# Shaping a minibinder against an anti-anti-sigma factor

Our target was an anti-anti-sigma factor from Lentisphaerota: MLLNISITSTGNEIRVKVAEQINFSNAAAFDQELLSVYGDTSKNIILDFTELDYISSAGLRSLIMCSKELAVNNKKLRCVLKKSSKIKNIFYLAGLYSVLNIEEI

We began with this 66-residue minibinder: GLRRFFVRAEFDSEVNDLVVYVSPEDDPSREKKYYTGEVHPAILRKLIDELDPNEDSMSFTVELDV

Modelled complex:
């Protein structure tokens, strides 16, 4: 399954929206897109997961590794979820609420 | 009390993700299968920390307070 990702840049902000799934078959593509975006430290980056229904262990690893790299420069990865999101439980179990800047809408 | 567990994870094409098999180190016959959303948080976190994206299987031990 191909990664359903859209990246938009407006002013000083980059919005990375991922829909459907980050799974084993597309996790490498997600990792590459994430790395390419977070290499630009001049812009604010928002991960929009409001339409994301599943994230694999490899996808979770990518978020944690990116978060650790940003933390070296005193930055946190911003992330948006729905309050009803199917991935909140795995985010909680994986410890992402302590390392990401999560907004629930 | 602290107890050690053997953990192995392998790719499962039906879920398109790793699945996790956990057994007490002293009783391997009691192995149980878990999806990543069902497994103990300490196991999930160690799985993520040790994951090699080039491998479709891995194993480790973990000590849990049970």

The site combined a loop region of the target, including N23, F24 and S25, with a helical surface around S57, L60, R61, I64, L93 and A94. The binder's strands met the loops and S57 through F11, N16, D17 and L18. Its helix laid P41, L44, R45 and I48 against the target's helices, with L51 following in a loop.

Every structure and effect here came from a computer model's assessment of the interface, and nothing was measured. Each step mutated the working design, meaning the best one so far.

## Step 1: D17L and L47V

With D17L in the second strand and L47V in the helix, predicted binding was greatly reduced. D17 had hydrogen-bonded to target Y54 and S57, while L47 only grazed S57. The model could not place the variant reliably, plausibly because leucine cannot make those bonds, though neither mutation was tested alone.

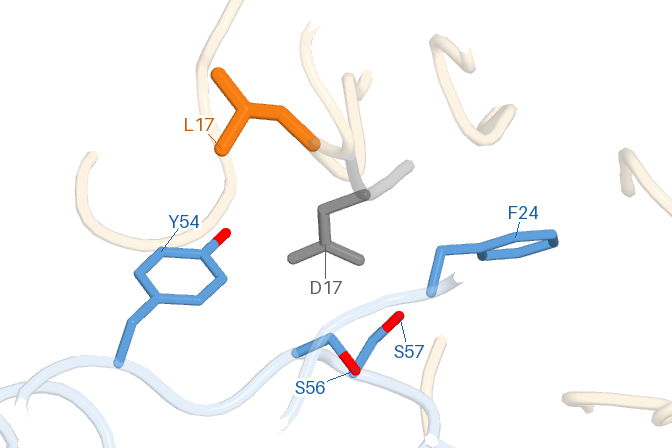
D17L laid onto the earlier pose, with the old side chain gray, the new one orange, and target F24, Y54, S56 and S57 blue. Dashes in these pictures mark polar contacts in a single prediction; only those that persist from model to model count as bonds in the text.

## Step 2: S13P and E50V

S13P in a loop and E50V in the helix together ranked higher, and both entered the working design. Neither position touched the target consistently before or after, so the contacts did not explain the gain.

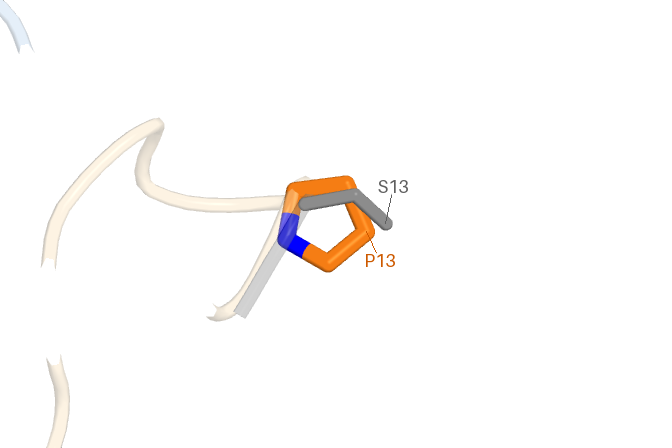
S13P, with no target residue near enough to draw.

## Step 3: N16G

N16G, in the second strand, was predicted to be very harmful. The asparagine had rested against target N23 and hydrogen-bonded to F24 and S25. With glycine, which lacks a side chain and may have loosened the strand, no dependable binding mode emerged.

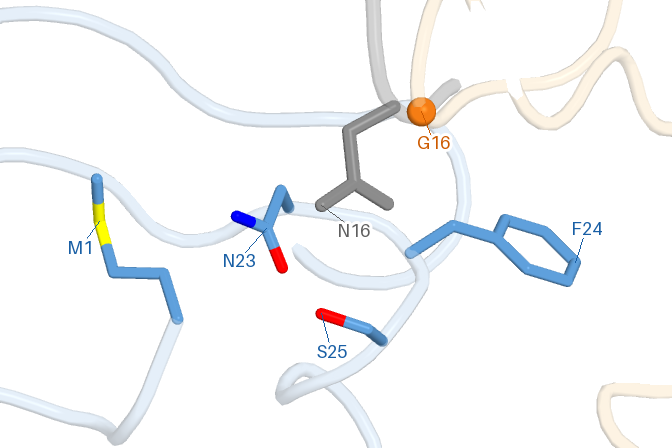
N16G beside target N23, F24 and S25.

## Step 4: P41V and L51W

P41V in the helix, with L51W in the following loop, ranked far lower. P41 had leaned on target L93, and L51 on S57, A58 and R61. The variant's placement was uncertain. Tryptophan may have been too bulky, but the lost proline could also have mattered.

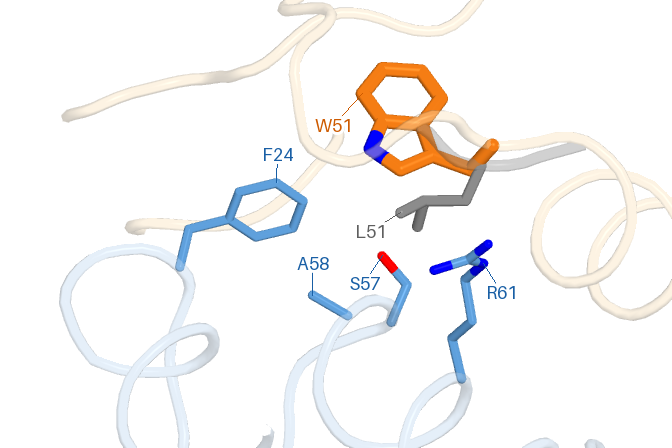
L51W with target F24, S57, A58 and R61.

## Step 5: L44M and D56H

After L44M in the helix and D56H in a loop, the modelled interface deteriorated sharply. Methionine kept leucine's contacts with target I90, L93 and A94 and added S57. However, binder position 56 let go of target F24, and binder R45 lost its hydrogen bond to the L93 backbone. Either loss could have contributed.

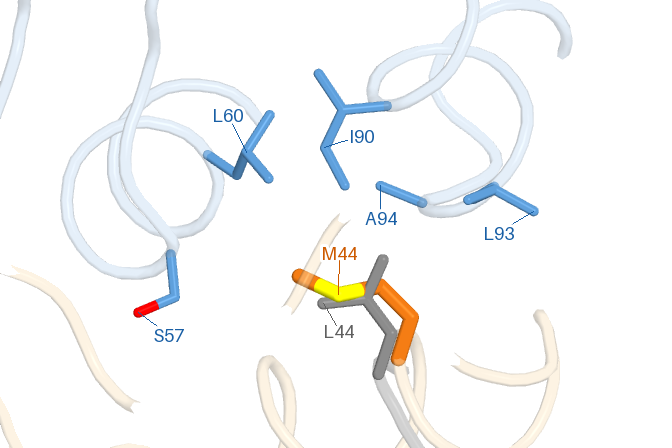
L44M among target S57, L60, I90, L93 and A94.

## Step 6: N16G and L18Y

The second-strand pair N16G and L18Y reduced predicted binding. Tyrosine lay against target F24 as leucine had, but glycine gave up the hydrogen bonds to F24 and S25. Given step 3, glycine was the likelier cause.

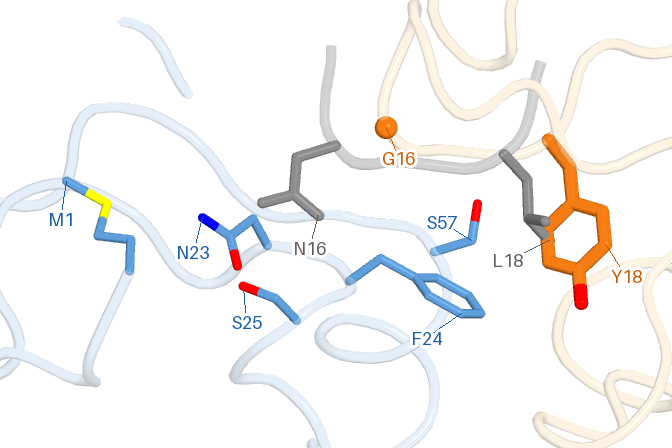
N16G and L18Y near target N23, F24, S25 and S57.

## Step 7: L18Y and G37P

L18Y with the loop mutation G37P was much less likely to bind, by the model. Binder L18 had contacted target F24, and G37 had brushed N89, I90 and L93. No convincing complex was found, perhaps because proline could not adopt glycine's backbone shape.

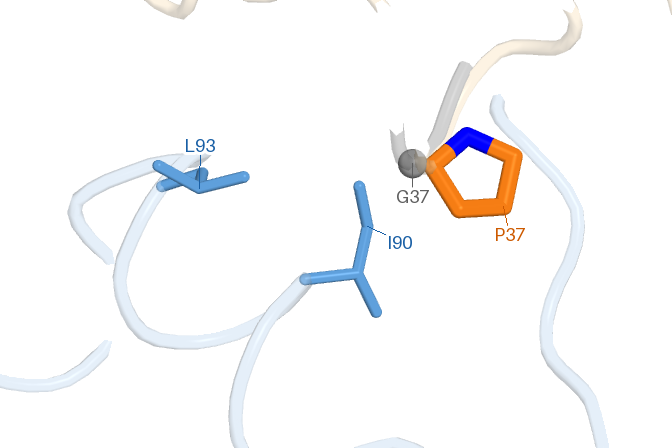
G37P near target I90 and L93.

## Step 8: P53R

P53R, in the loop after the helix, ranked far lower. Proline had only skimmed target R61, yet the variant could not be positioned with confidence. The loop may have needed proline's rigidity, and the two arginines may also have repelled each other.

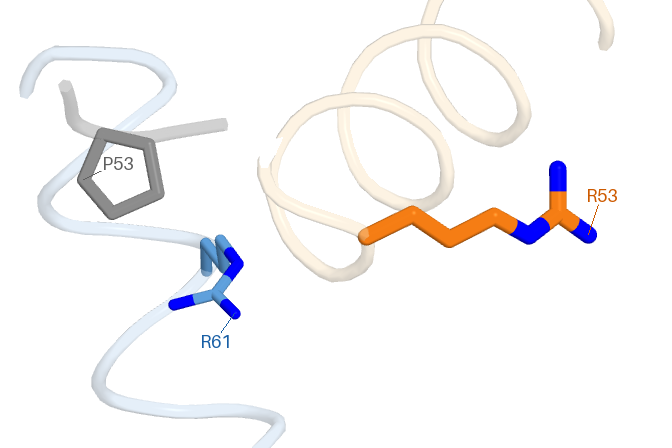
P53R overlaid on the earlier pose, beside target R61.

## Step 9: N16W

The strand mutation N16W cut predicted binding severely. Tryptophan lay against target N23 and S25 and kept the backbone-to-backbone bond with F24, but asparagine's other hydrogen bonds disappeared. Bulk apparently could not replace that polar fit.

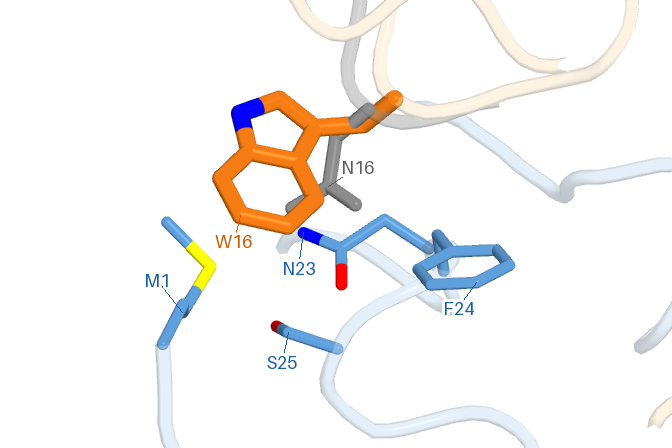
N16W facing target N23, F24 and S25.

## Step 10: L51E

L51E, in the loop, was predicted to do substantial harm. Leucine had nestled against target S57, A58 and R61, its backbone bonding to R61. Glutamate hardly reached R61 despite their opposite charges, and binder L44 lost target I90. This suggested that nonpolar packing mattered more here than charge.

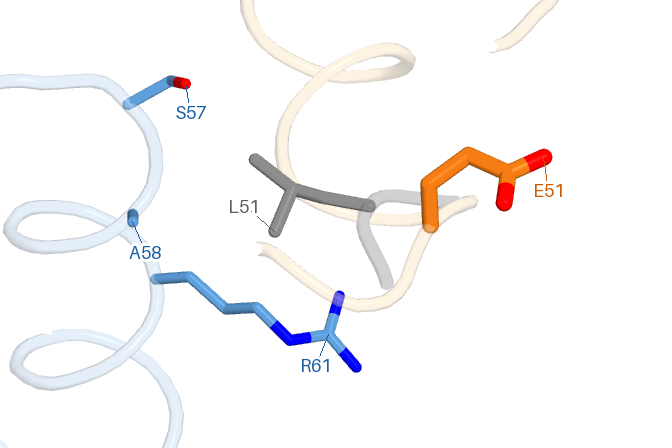
L51E next to target S57, A58 and R61.

## Step 11: N16S and E55R

Combining N16S in the strand with E55R in a loop lowered the ranking. Serine kept the contacts with target N23 and F24 but lost the bonds to S25, possibly because it is shorter. Binder position 55 also lost a faint touch on F24, so the cause remained open.

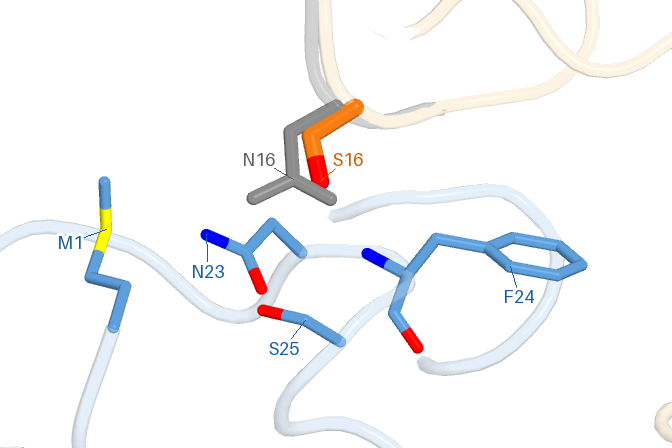
N16S alongside target N23, F24 and S25.

## Step 12: I48L

With I48L in the helix, the modelled interface improved, and the mutation joined the working design. Isoleucine had contacted target L60, R61 and I64. Leucine kept L60 and I64 and exchanged R61 for S57 and A94, while binder D49 gained a salt bridge to target K68. Moving the side chain's branch outward probably suited this largely hydrophobic patch.

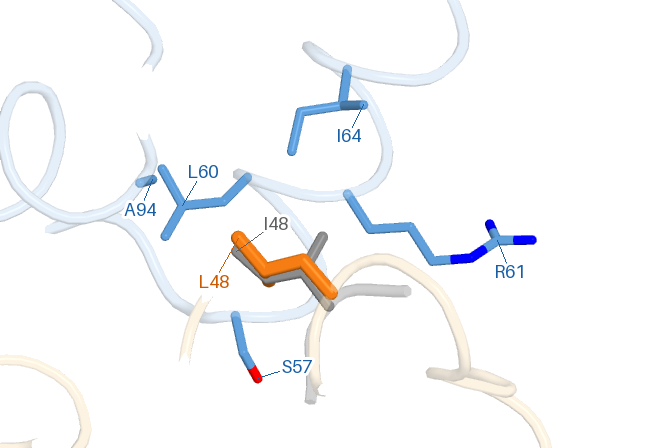
I48L amid target S57, L60, R61, I64 and A94.

## Step 13: L48A and P53G

L48A in the helix and P53G in the loop made binding far less likely, by the model. L48 had filled that patch, and P53 had rested on target R61. The variant had no reliable pose, presumably because alanine left a gap, glycine slackened the loop, or both.

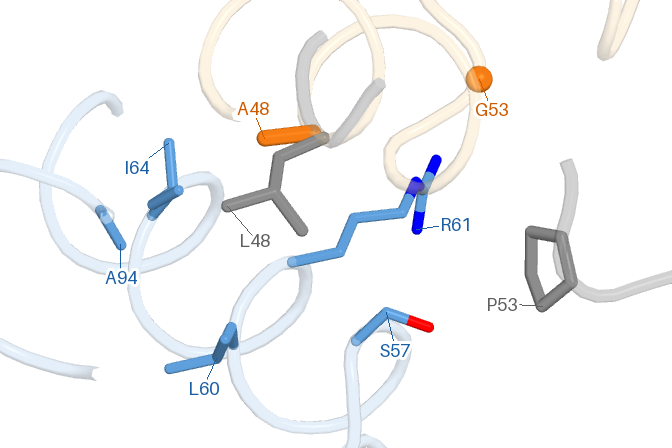
L48A and P53G superimposed on the earlier pose, with target S57, L60, R61, I64 and A94.

## Step 14: D49E

D49E, in the helix, left predicted binding essentially unchanged, and the working design kept aspartate. The longer glutamate lost the salt bridge to target K68 and found no lasting partner, which suggested that the bridge contributed little.

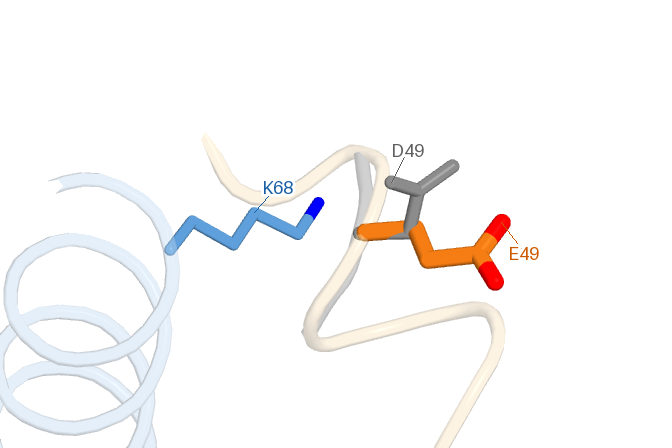
D49E and target K68.

## Step 15: V15I and T36Y

The loop mutations V15I and T36Y ranked much lower. I15 lost a marginal contact with target Y54. Where T36 had grazed target I90 and L93, tyrosine pressed against S56, S57, L60 and I90 and bonded to the I55 and S57 backbones. Meanwhile, binder N16 lost hydrogen bonds to F24 and S25, so accommodating the ring may have shifted the binder.

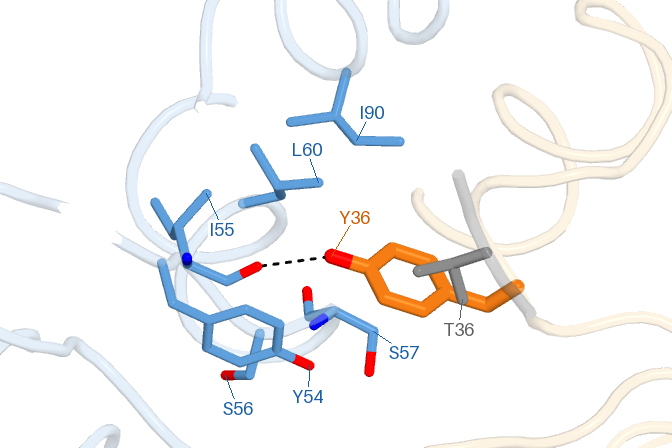
T36Y with target Y54, I55, S56, S57, L60 and I90.

## Step 16: F11M and L51F

F11M in the first strand, with L51F in the loop, was predicted to be harmful. Methionine still touched target F24. Phenylalanine kept R61 but traded S57 for F24 and A58, and binder N16 lost a bond to S25. The two mutations' effects could not be separated.

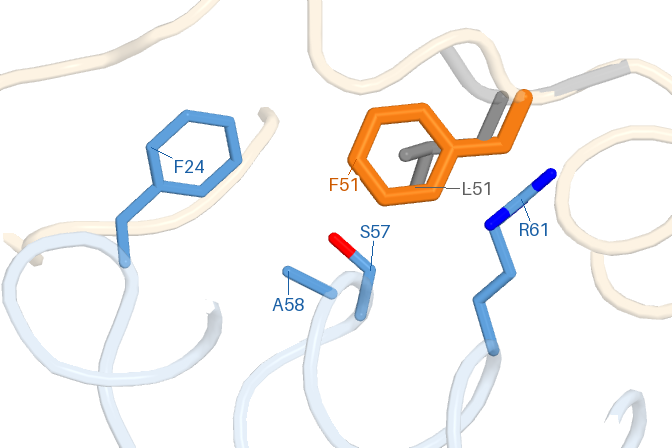
L51F near target F24, S57, A58 and R61.

## Step 17: L18Y and T36I

L18Y in the strand and T36I in the loop improved predicted binding, and both were carried forward. Position 36 went from brushing target I90 and L93 to sitting against S57, while Y18 touched F24 and S57 only lightly. The new packing may have helped, though T36I was never tested alone. Surprisingly, the gain came even as binder N16 lost its contacts with N23 and F24.

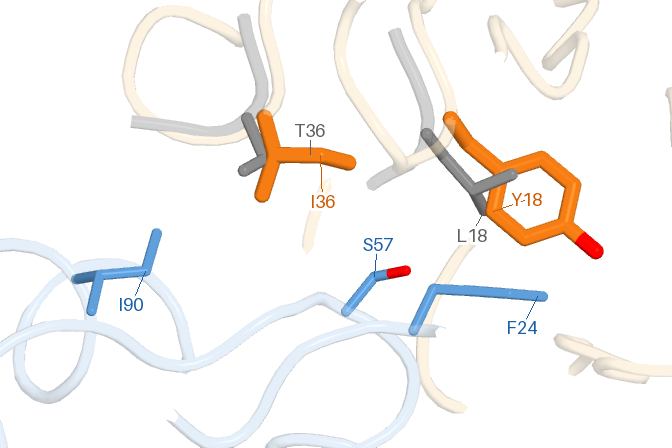
T36I and L18Y with target F24, S57 and I90.

## Step 18: P53Y

With P53Y in the loop, the modelled interface deteriorated greatly. Tyrosine left proline's partner, target R61, to lie against A58 and hydrogen-bond to its backbone. As with arginine and glycine here, losing proline's constraint on the loop was a plausible cause.

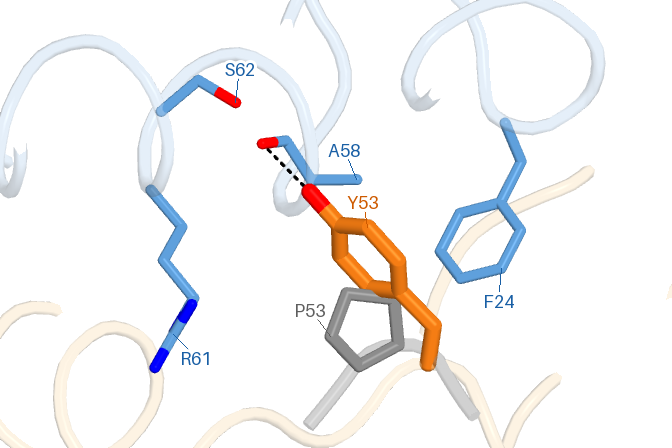
P53Y beside target F24, A58, R61 and S62.

## The design with S13P, L18Y, T36I, I48L and E50V

The best design came from step 17 and ranked far higher than the start: GLRRFFVRAEFDPEVNDYVVYVSPEDDPSREKKYYIGEVHPAILRKLLDVLDPNEDSMSFTVELDV

Its interface was predicted with confidence.

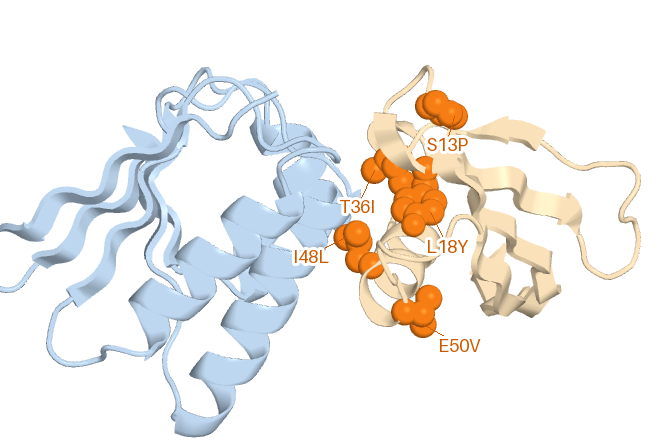
The final complex, with the target pale blue, the binder pale orange, and side chains changed from the start as orange spheres.

So what did this target want? The predictions favored a core of medium-sized aliphatic side chains: binder L44 on target L93 and A94, L48 on S57, L60, I64 and A94, and L51 on S57 and R61. Binder I36 added packing on S57, F11 covered target F24, and P53 met R61.

Around that core, they favored polar groups able to reach the target's backbone, with binder D17 bonding to S57 and R45 to Y92 and L93. Asparagine was preferred at binder position 16, although its contacts did not persist in the final design. The salt bridge from binder D49 to target K68 appeared dispensable.

The predictions argued most clearly against glutamate at binder position 51, glycine or tryptophan at 16, and replacing P53. On the weaker evidence of paired mutations, they also disfavored aromatics at 36 or 51, alanine at 48, leucine at 17 and proline at 37.